Reading a nanobody's interface with HypA

The starting design is a 116-residue nanobody, modelled against a largely hydrophobic face of HypA, the hydrogenase maturation nickel metallochaperone, from an unclassified Bradyrhizobium. All structures and effects on binding here are a prediction model's presumably sensible guesses, and none has been measured.

Target sequence: MSGIVEIVEEEARRRSISQVQSICLEIGALSDVAPEAIKFCFTAVATRTVADGAVLKIIEVPGMSWCMACSKSVEIALRAERCPYCGSYQLQITTGEQMRAKELEVNWCDRMRLQ

Starting nanobody: EVQLQASGGGLVQAGGSLRLSCAASRSLSSFLAVGWYRQAPGKQRELVASIFLGILPLYPDSVKGRFAISRDNAENTVYLQMNSLKPEDTAVYYCNTVDSKARQFWGQGTQVTVSS

Residues are numbered sequentially along each chain, without an antibody numbering scheme. The nanobody gathers around the HypA helix that carries A37, I38, F40, C41, F42 and V45. It meets that helix with L32 in CDR1, framework L47, S50, F52 and L58 in CDR2, and V98 and A102 in CDR3. Around the edges, its L53 reaches the target's strand residues L25 and M99, and its S100 touches the target's loop residue V33. Every edit is made in the nanobody, and each design is compared with the reference, the best design so far.

1. What happens when L58Y and V98L are made together? In CDR2, L58 lies against the target's V45, A46, T49 and A51, while V98 in CDR3 touches C41. By the model, this design is less likely to bind. It has no dependable pose from which to read contacts. Both side chains grow, so crowding is plausible, but either edit could be responsible.

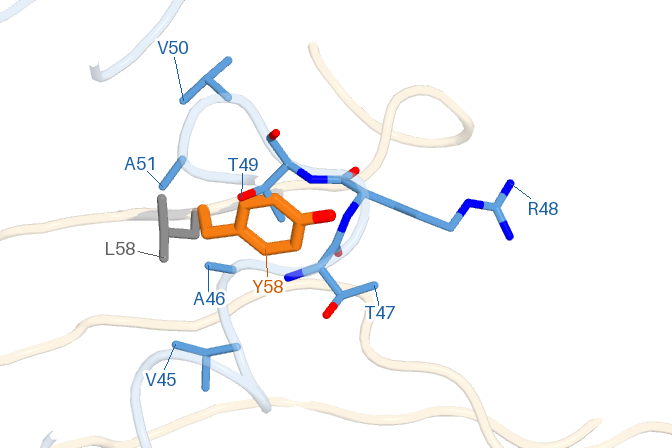
L58Y laid onto the earlier design's pose near target V45, A46, T49 and A51, with the old side chain gray, the new one orange and target residues blue. Dashes in these pictures mark polar contacts in a single prediction; only those that persist from model to model count as bonds in the text.

2. How does L58F fare alone, putting a ring where leucine meets the target's V45 and the loop beyond it? The model rates binding as less likely and cannot place the nanobody reliably. Phenylalanine is hydrophobic too, so the site may be sensitive to shape as well as polarity.

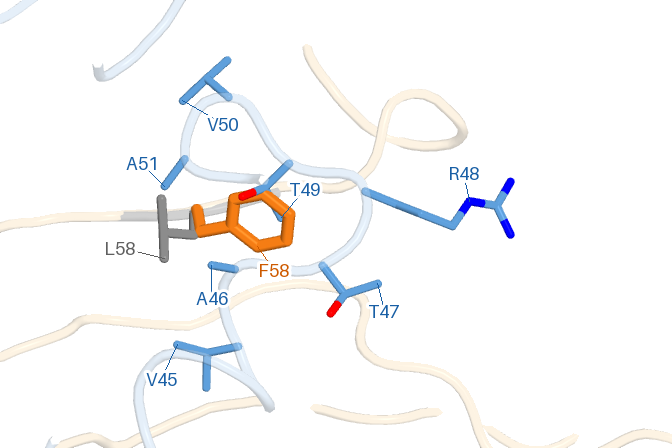
L58F laid onto the earlier design's pose beside target V45, A46, T49 and A51.

3. Does L32F suit CDR1, where leucine rests on the target's helical A37, I38 and C41? Predicted binding becomes less likely, and the pose is uncertain. A broad, rigid ring may follow this helix surface less well than a branched aliphatic side chain.

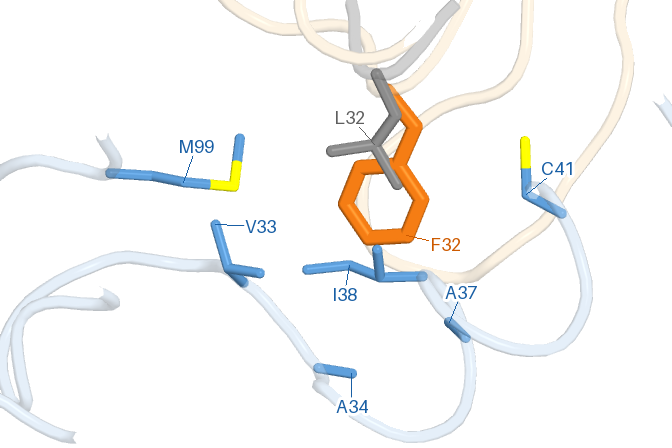
L32F with target A37, I38, C41 and M99.

4. What about L32P, a compact residue facing the same A37, I38 and C41? This design is less likely to bind, by the model, with no trustworthy placement. Proline has less reach than leucine and restricts the backbone, and either property could disturb the fit of CDR1.

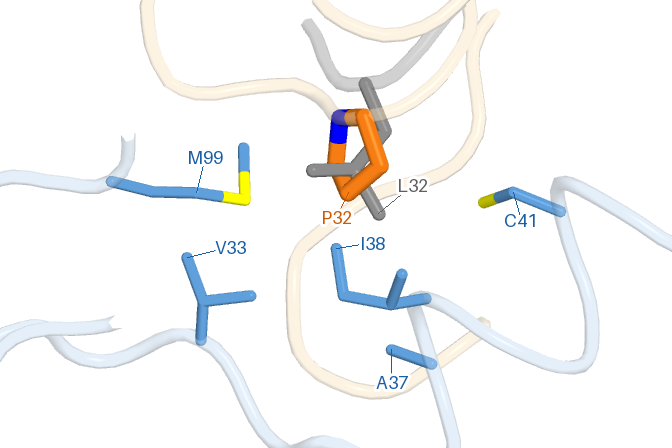
L32P near target V33, A37, I38 and C41.

5. Where does the pair A33M and Y59L lead? A33 in CDR1 only grazes the target's C41 and V45, and Y59 in CDR2 just brushes R48 and T49. The model judges the pair less likely to bind. No firm pose emerges, and such faint original contacts do not explain the result or show which edit matters.

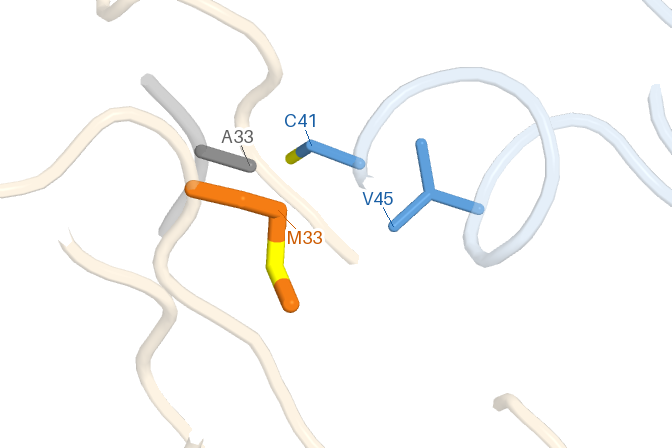
A33M facing target C41 and V45.

6. What comes of the conservative pair L58I and Y59F? The leucine touches the target's V45, A46, T49 and A51, and the tyrosine skims R48 and T49. Binding is less likely in the model, which leaves the placement unresolved. Isoleucine moves the branch toward the backbone and phenylalanine lacks tyrosine's hydroxyl, but their effects cannot be separated.

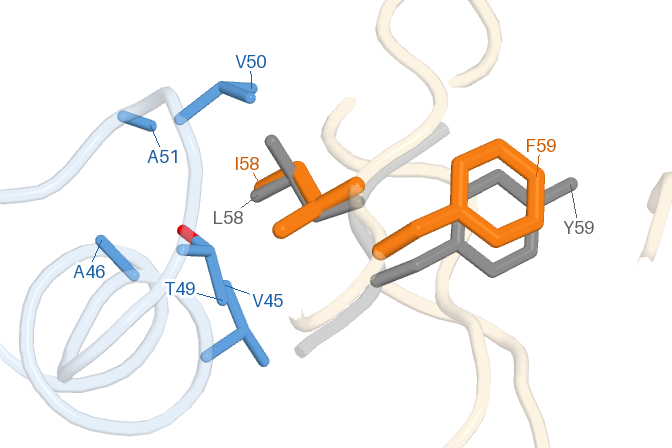
L58I and Y59F, with target V45, A46, T49 and A51.

7. How does the interface respond to F52M? This CDR2 phenylalanine spans the target's strand residue I23 and helical C41, F42 and V45. The edit leaves the nanobody less likely to bind, by the model, and without a convincing pose. Flexible methionine may be a poor substitute for a flat ring between helix and strand.

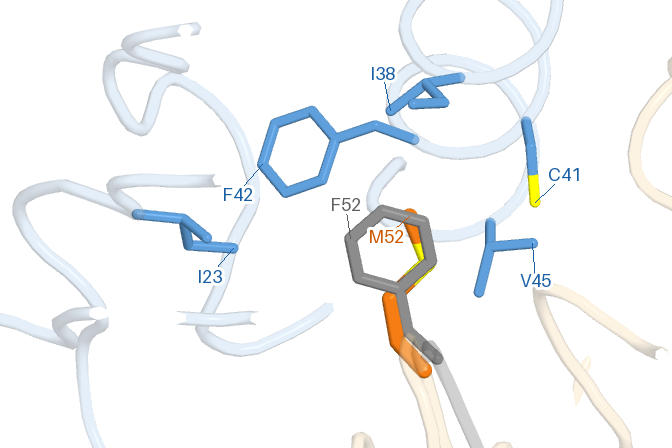
F52M among target I23, C41, F42 and V45.

8. Is L58M, a hydrophobic side chain of similar size, suited to leucine's place against target V45, A46, T49 and A51? The model makes it less likely to bind and offers no reliable arrangement. With size and polarity roughly preserved, leucine's forked shape looks like the relevant feature.

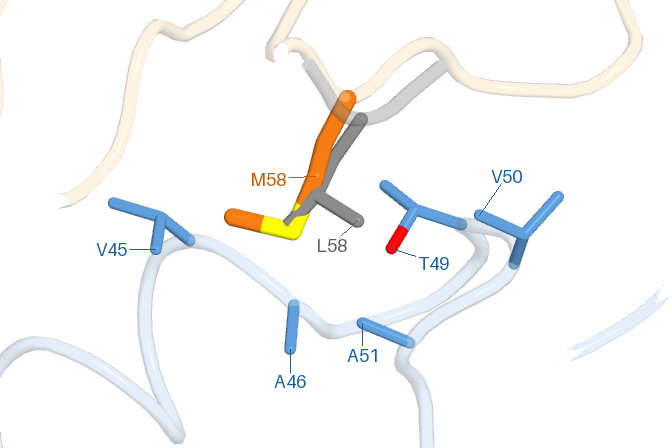
L58M beside target V45, A46, T49 and A51.

9. What does F52V do at the ring's site against target I23, C41, F42 and V45? Binding again comes out less likely in the prediction, and the pose is in doubt. Valine is short and methionine long, yet both fall behind, which suggests that the broad aromatic surface matters.

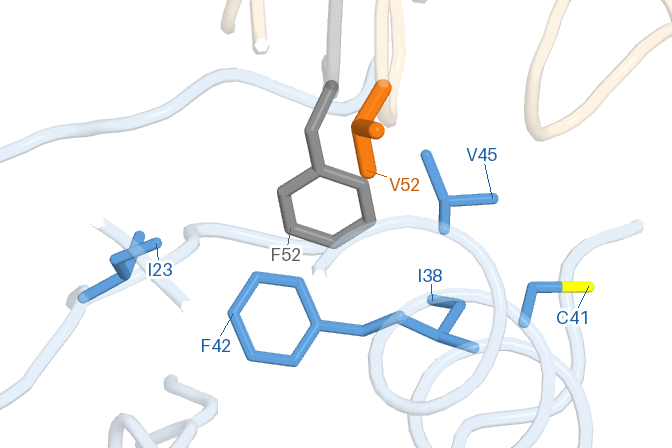
F52V with target I23, C41, F42 and V45.

10. How does L58N compare, presenting an amide to the target's V45, A46, T49 and A51? By the model, it is less likely to bind, with no settled position on HypA. Asparagine resembles leucine in outline but is polar, so this site probably needs hydrophobicity along with shape. The reference is still the starting design.

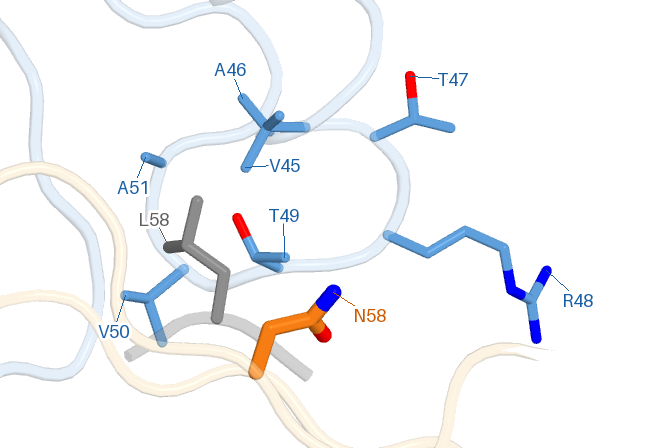
L58N near target V45, A46, T49 and A51.

11. What follows from adding charges to CDR3 with S100K and Q104E? S100 touches the target's V33, while Q104 makes only glancing contact with F40. This design is more likely to bind, by the model, and becomes the reference with both edits. K100 keeps the V33 contact, lies against the target's D32 and forms a salt bridge with it. E104 has no consistent partner. The charge pairing is a possible explanation, but neither edit can be credited separately.

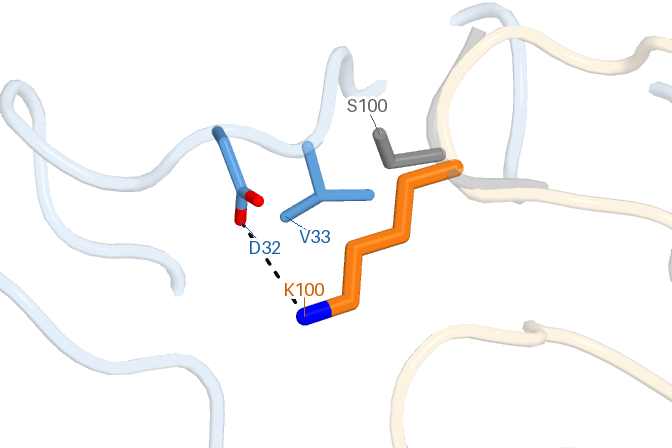
S100K beside target D32 and V33.

12. What is the effect of A33L, a larger side chain where alanine only just reaches the target's C41 and V45? The model finds binding more likely, and the edit joins the reference. L33 now sits firmly against both residues, probably filling hydrophobic space that alanine leaves open. The earlier methionine came with Y59L and in a different reference, so it does not show that this position must stay small.

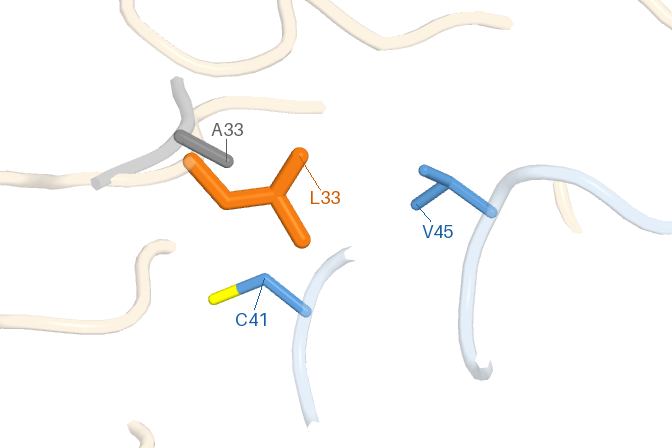
A33L against target C41 and V45.

13. How does I55T play out in CDR2, where the reference's isoleucine touches V5 on the target's N-terminal helix? The design is far less likely to bind, by the model, which finds no secure pose. Threonine keeps the branching but is smaller and carries a hydroxyl, so it probably gives up useful hydrophobic contact.

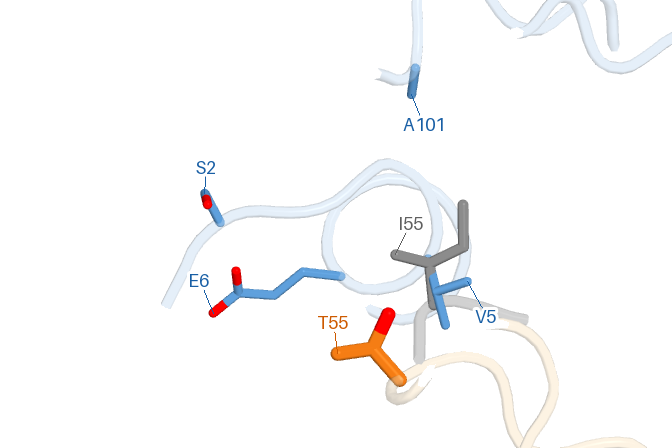
I55T near target S2, V5, E6 and A101.

14. And I55F, in place of that same isoleucine against target V5? Predicted binding is more likely, so this becomes the reference. F55 retains V5 and also reaches the target's E9 and L104, while the nanobody's A102 gains contact with F40. Together with the threonine result, this suggests a site that rewards more hydrophobic surface.

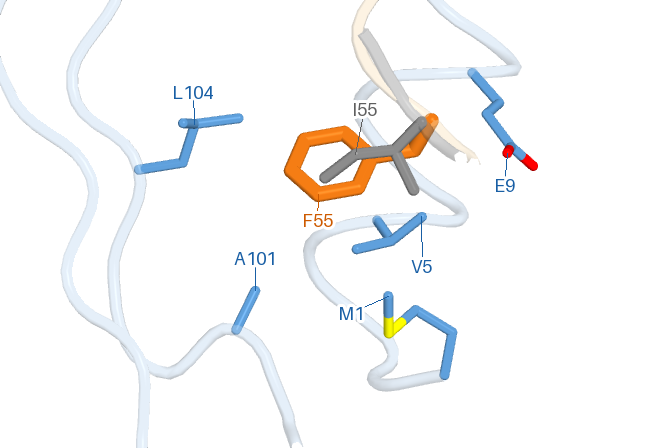
F55, from the edit I55F, with target V5, E9, A101 and L104.

15. What does L32E make of a site where the reference's leucine touches target V33, A37, I38 and C41? The model considers binding far less likely and gives no credible pose. Glutamate brings a charge to a nonpolar patch, where it would probably lose its surrounding water without finding a partner.

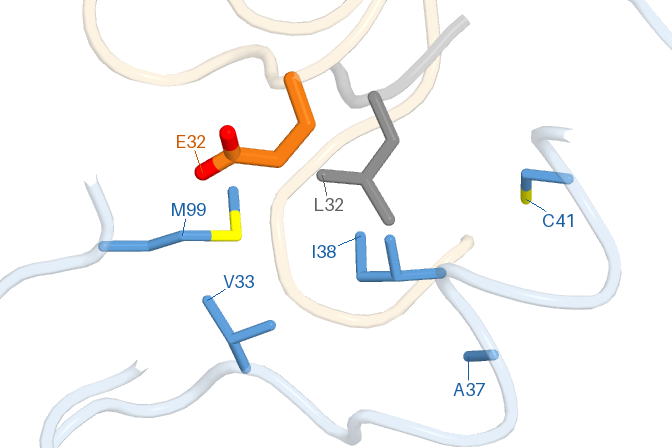
L32E facing target V33, A37, I38 and C41.

16. What does K100G do? In the reference, K100 touches the target's D32 and V33, forms a salt bridge with D32 and makes a backbone-to-backbone hydrogen bond with A34. By the model, the design is about as likely to bind, and the reference keeps lysine. G100 retains only the backbone bond, while the nanobody's L32 picks up target M99 and its F52 picks up V45. Either the salt bridge contributes little or these new contacts make up for it.

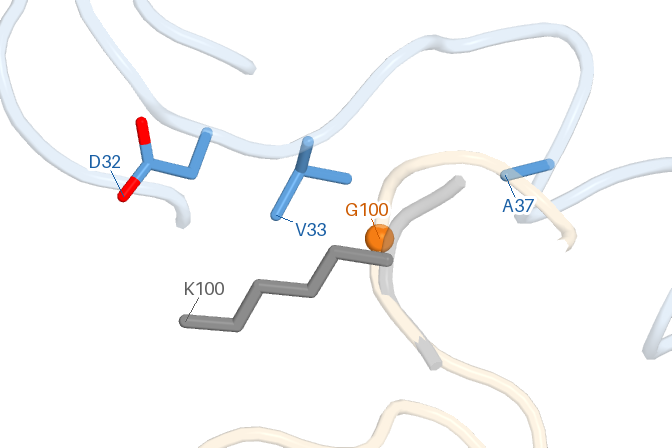
K100G near target D32, V33 and A37.

17. How is L58K received, where leucine now meets the target's V45, T49 and A51? Binding is far less likely, by the model, and the placement is unreliable. Lysine is unbranched and charged, so it lacks both the shape and the nonpolar tip that this site seems to prefer.

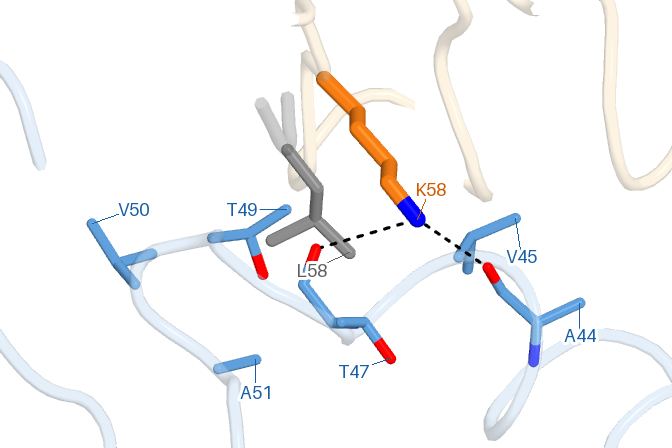
L58K beside target V45, T49 and A51.

18. What does L32F do in the present reference, whose leucine touches target V33, A37, I38 and C41? The model rates it less likely to bind. F32 keeps I38 and C41 but loses V33 and A37. The nanobody's F55 gains target V8 and A101, but its S50 loses V45, F52 loses C41 and V98 loses F40. The ring seems to shift the nanobody, weakening its modelled hold on the central helix.

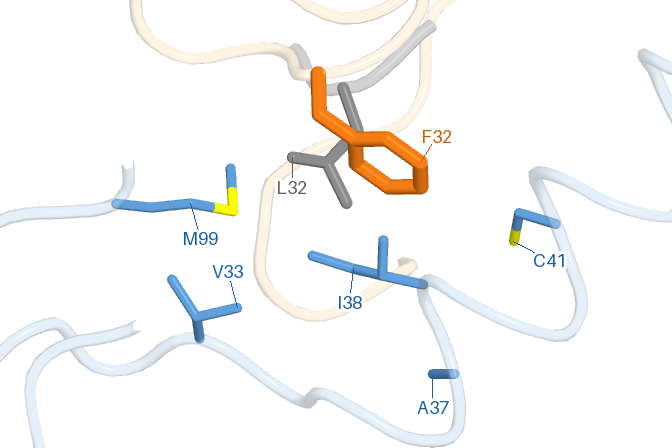
L32F with target V33, A37, I38, C41 and M99.

The best design is number 14, which carries A33L, I55F, S100K and Q104E. By the model, it is far more likely to bind than the start, although its interface is predicted with only moderate confidence. In this complex the nanobody's framework R71 also forms a salt bridge with target E9, its L56 touches V20, and its E104 now contacts F40.

Final nanobody: EVQLQASGGGLVQAGGSLRLSCAASRSLSSFLLVGWYRQAPGKQRELVASIFLGFLPLYPDSVKGRFAISRDNAENTVYLQMNSLKPEDTAVYYCNTVDKKAREFWGQGTQVTVSS

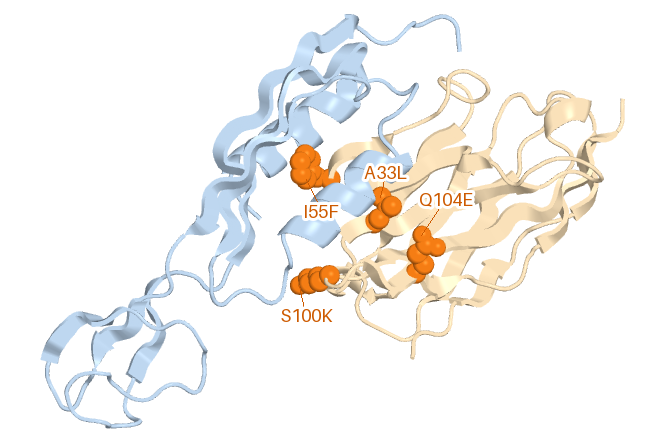
The whole final complex, with the target pale blue, the nanobody pale orange and side chains that differ from the start as orange spheres.

What, then, does HypA want from a binder? The predictions favor closely fitted hydrophobic side chains around its helix from A37 to V45. In the nanobody, that means leucine at 32 against target V33, A37, I38 and C41, leucine at 33 against C41 and V45, and leucine at 58 against V45, T49 and A51. Phenylalanine is favored at 52, against target I23, C41 and F42, and at 55, against V5, E9 and L104. The nanobody's L47, S50, L53, V98 and A102 complete the surface, though none was tested alone. Position 100 is more tolerant: lysine pairs with target D32, but glycine does about as well and keeps the backbone bond to A34.

The predictions disfavor charge at nanobody positions 32 and 58, polar replacements at 55 and 58, proline at 32, and the smaller aliphatic side chains tried at 52. They also caution against treating hydrophobic residues as interchangeable, since a ring that helps at 55 hurts at 32 and 58, and even methionine falls short of leucine at 58.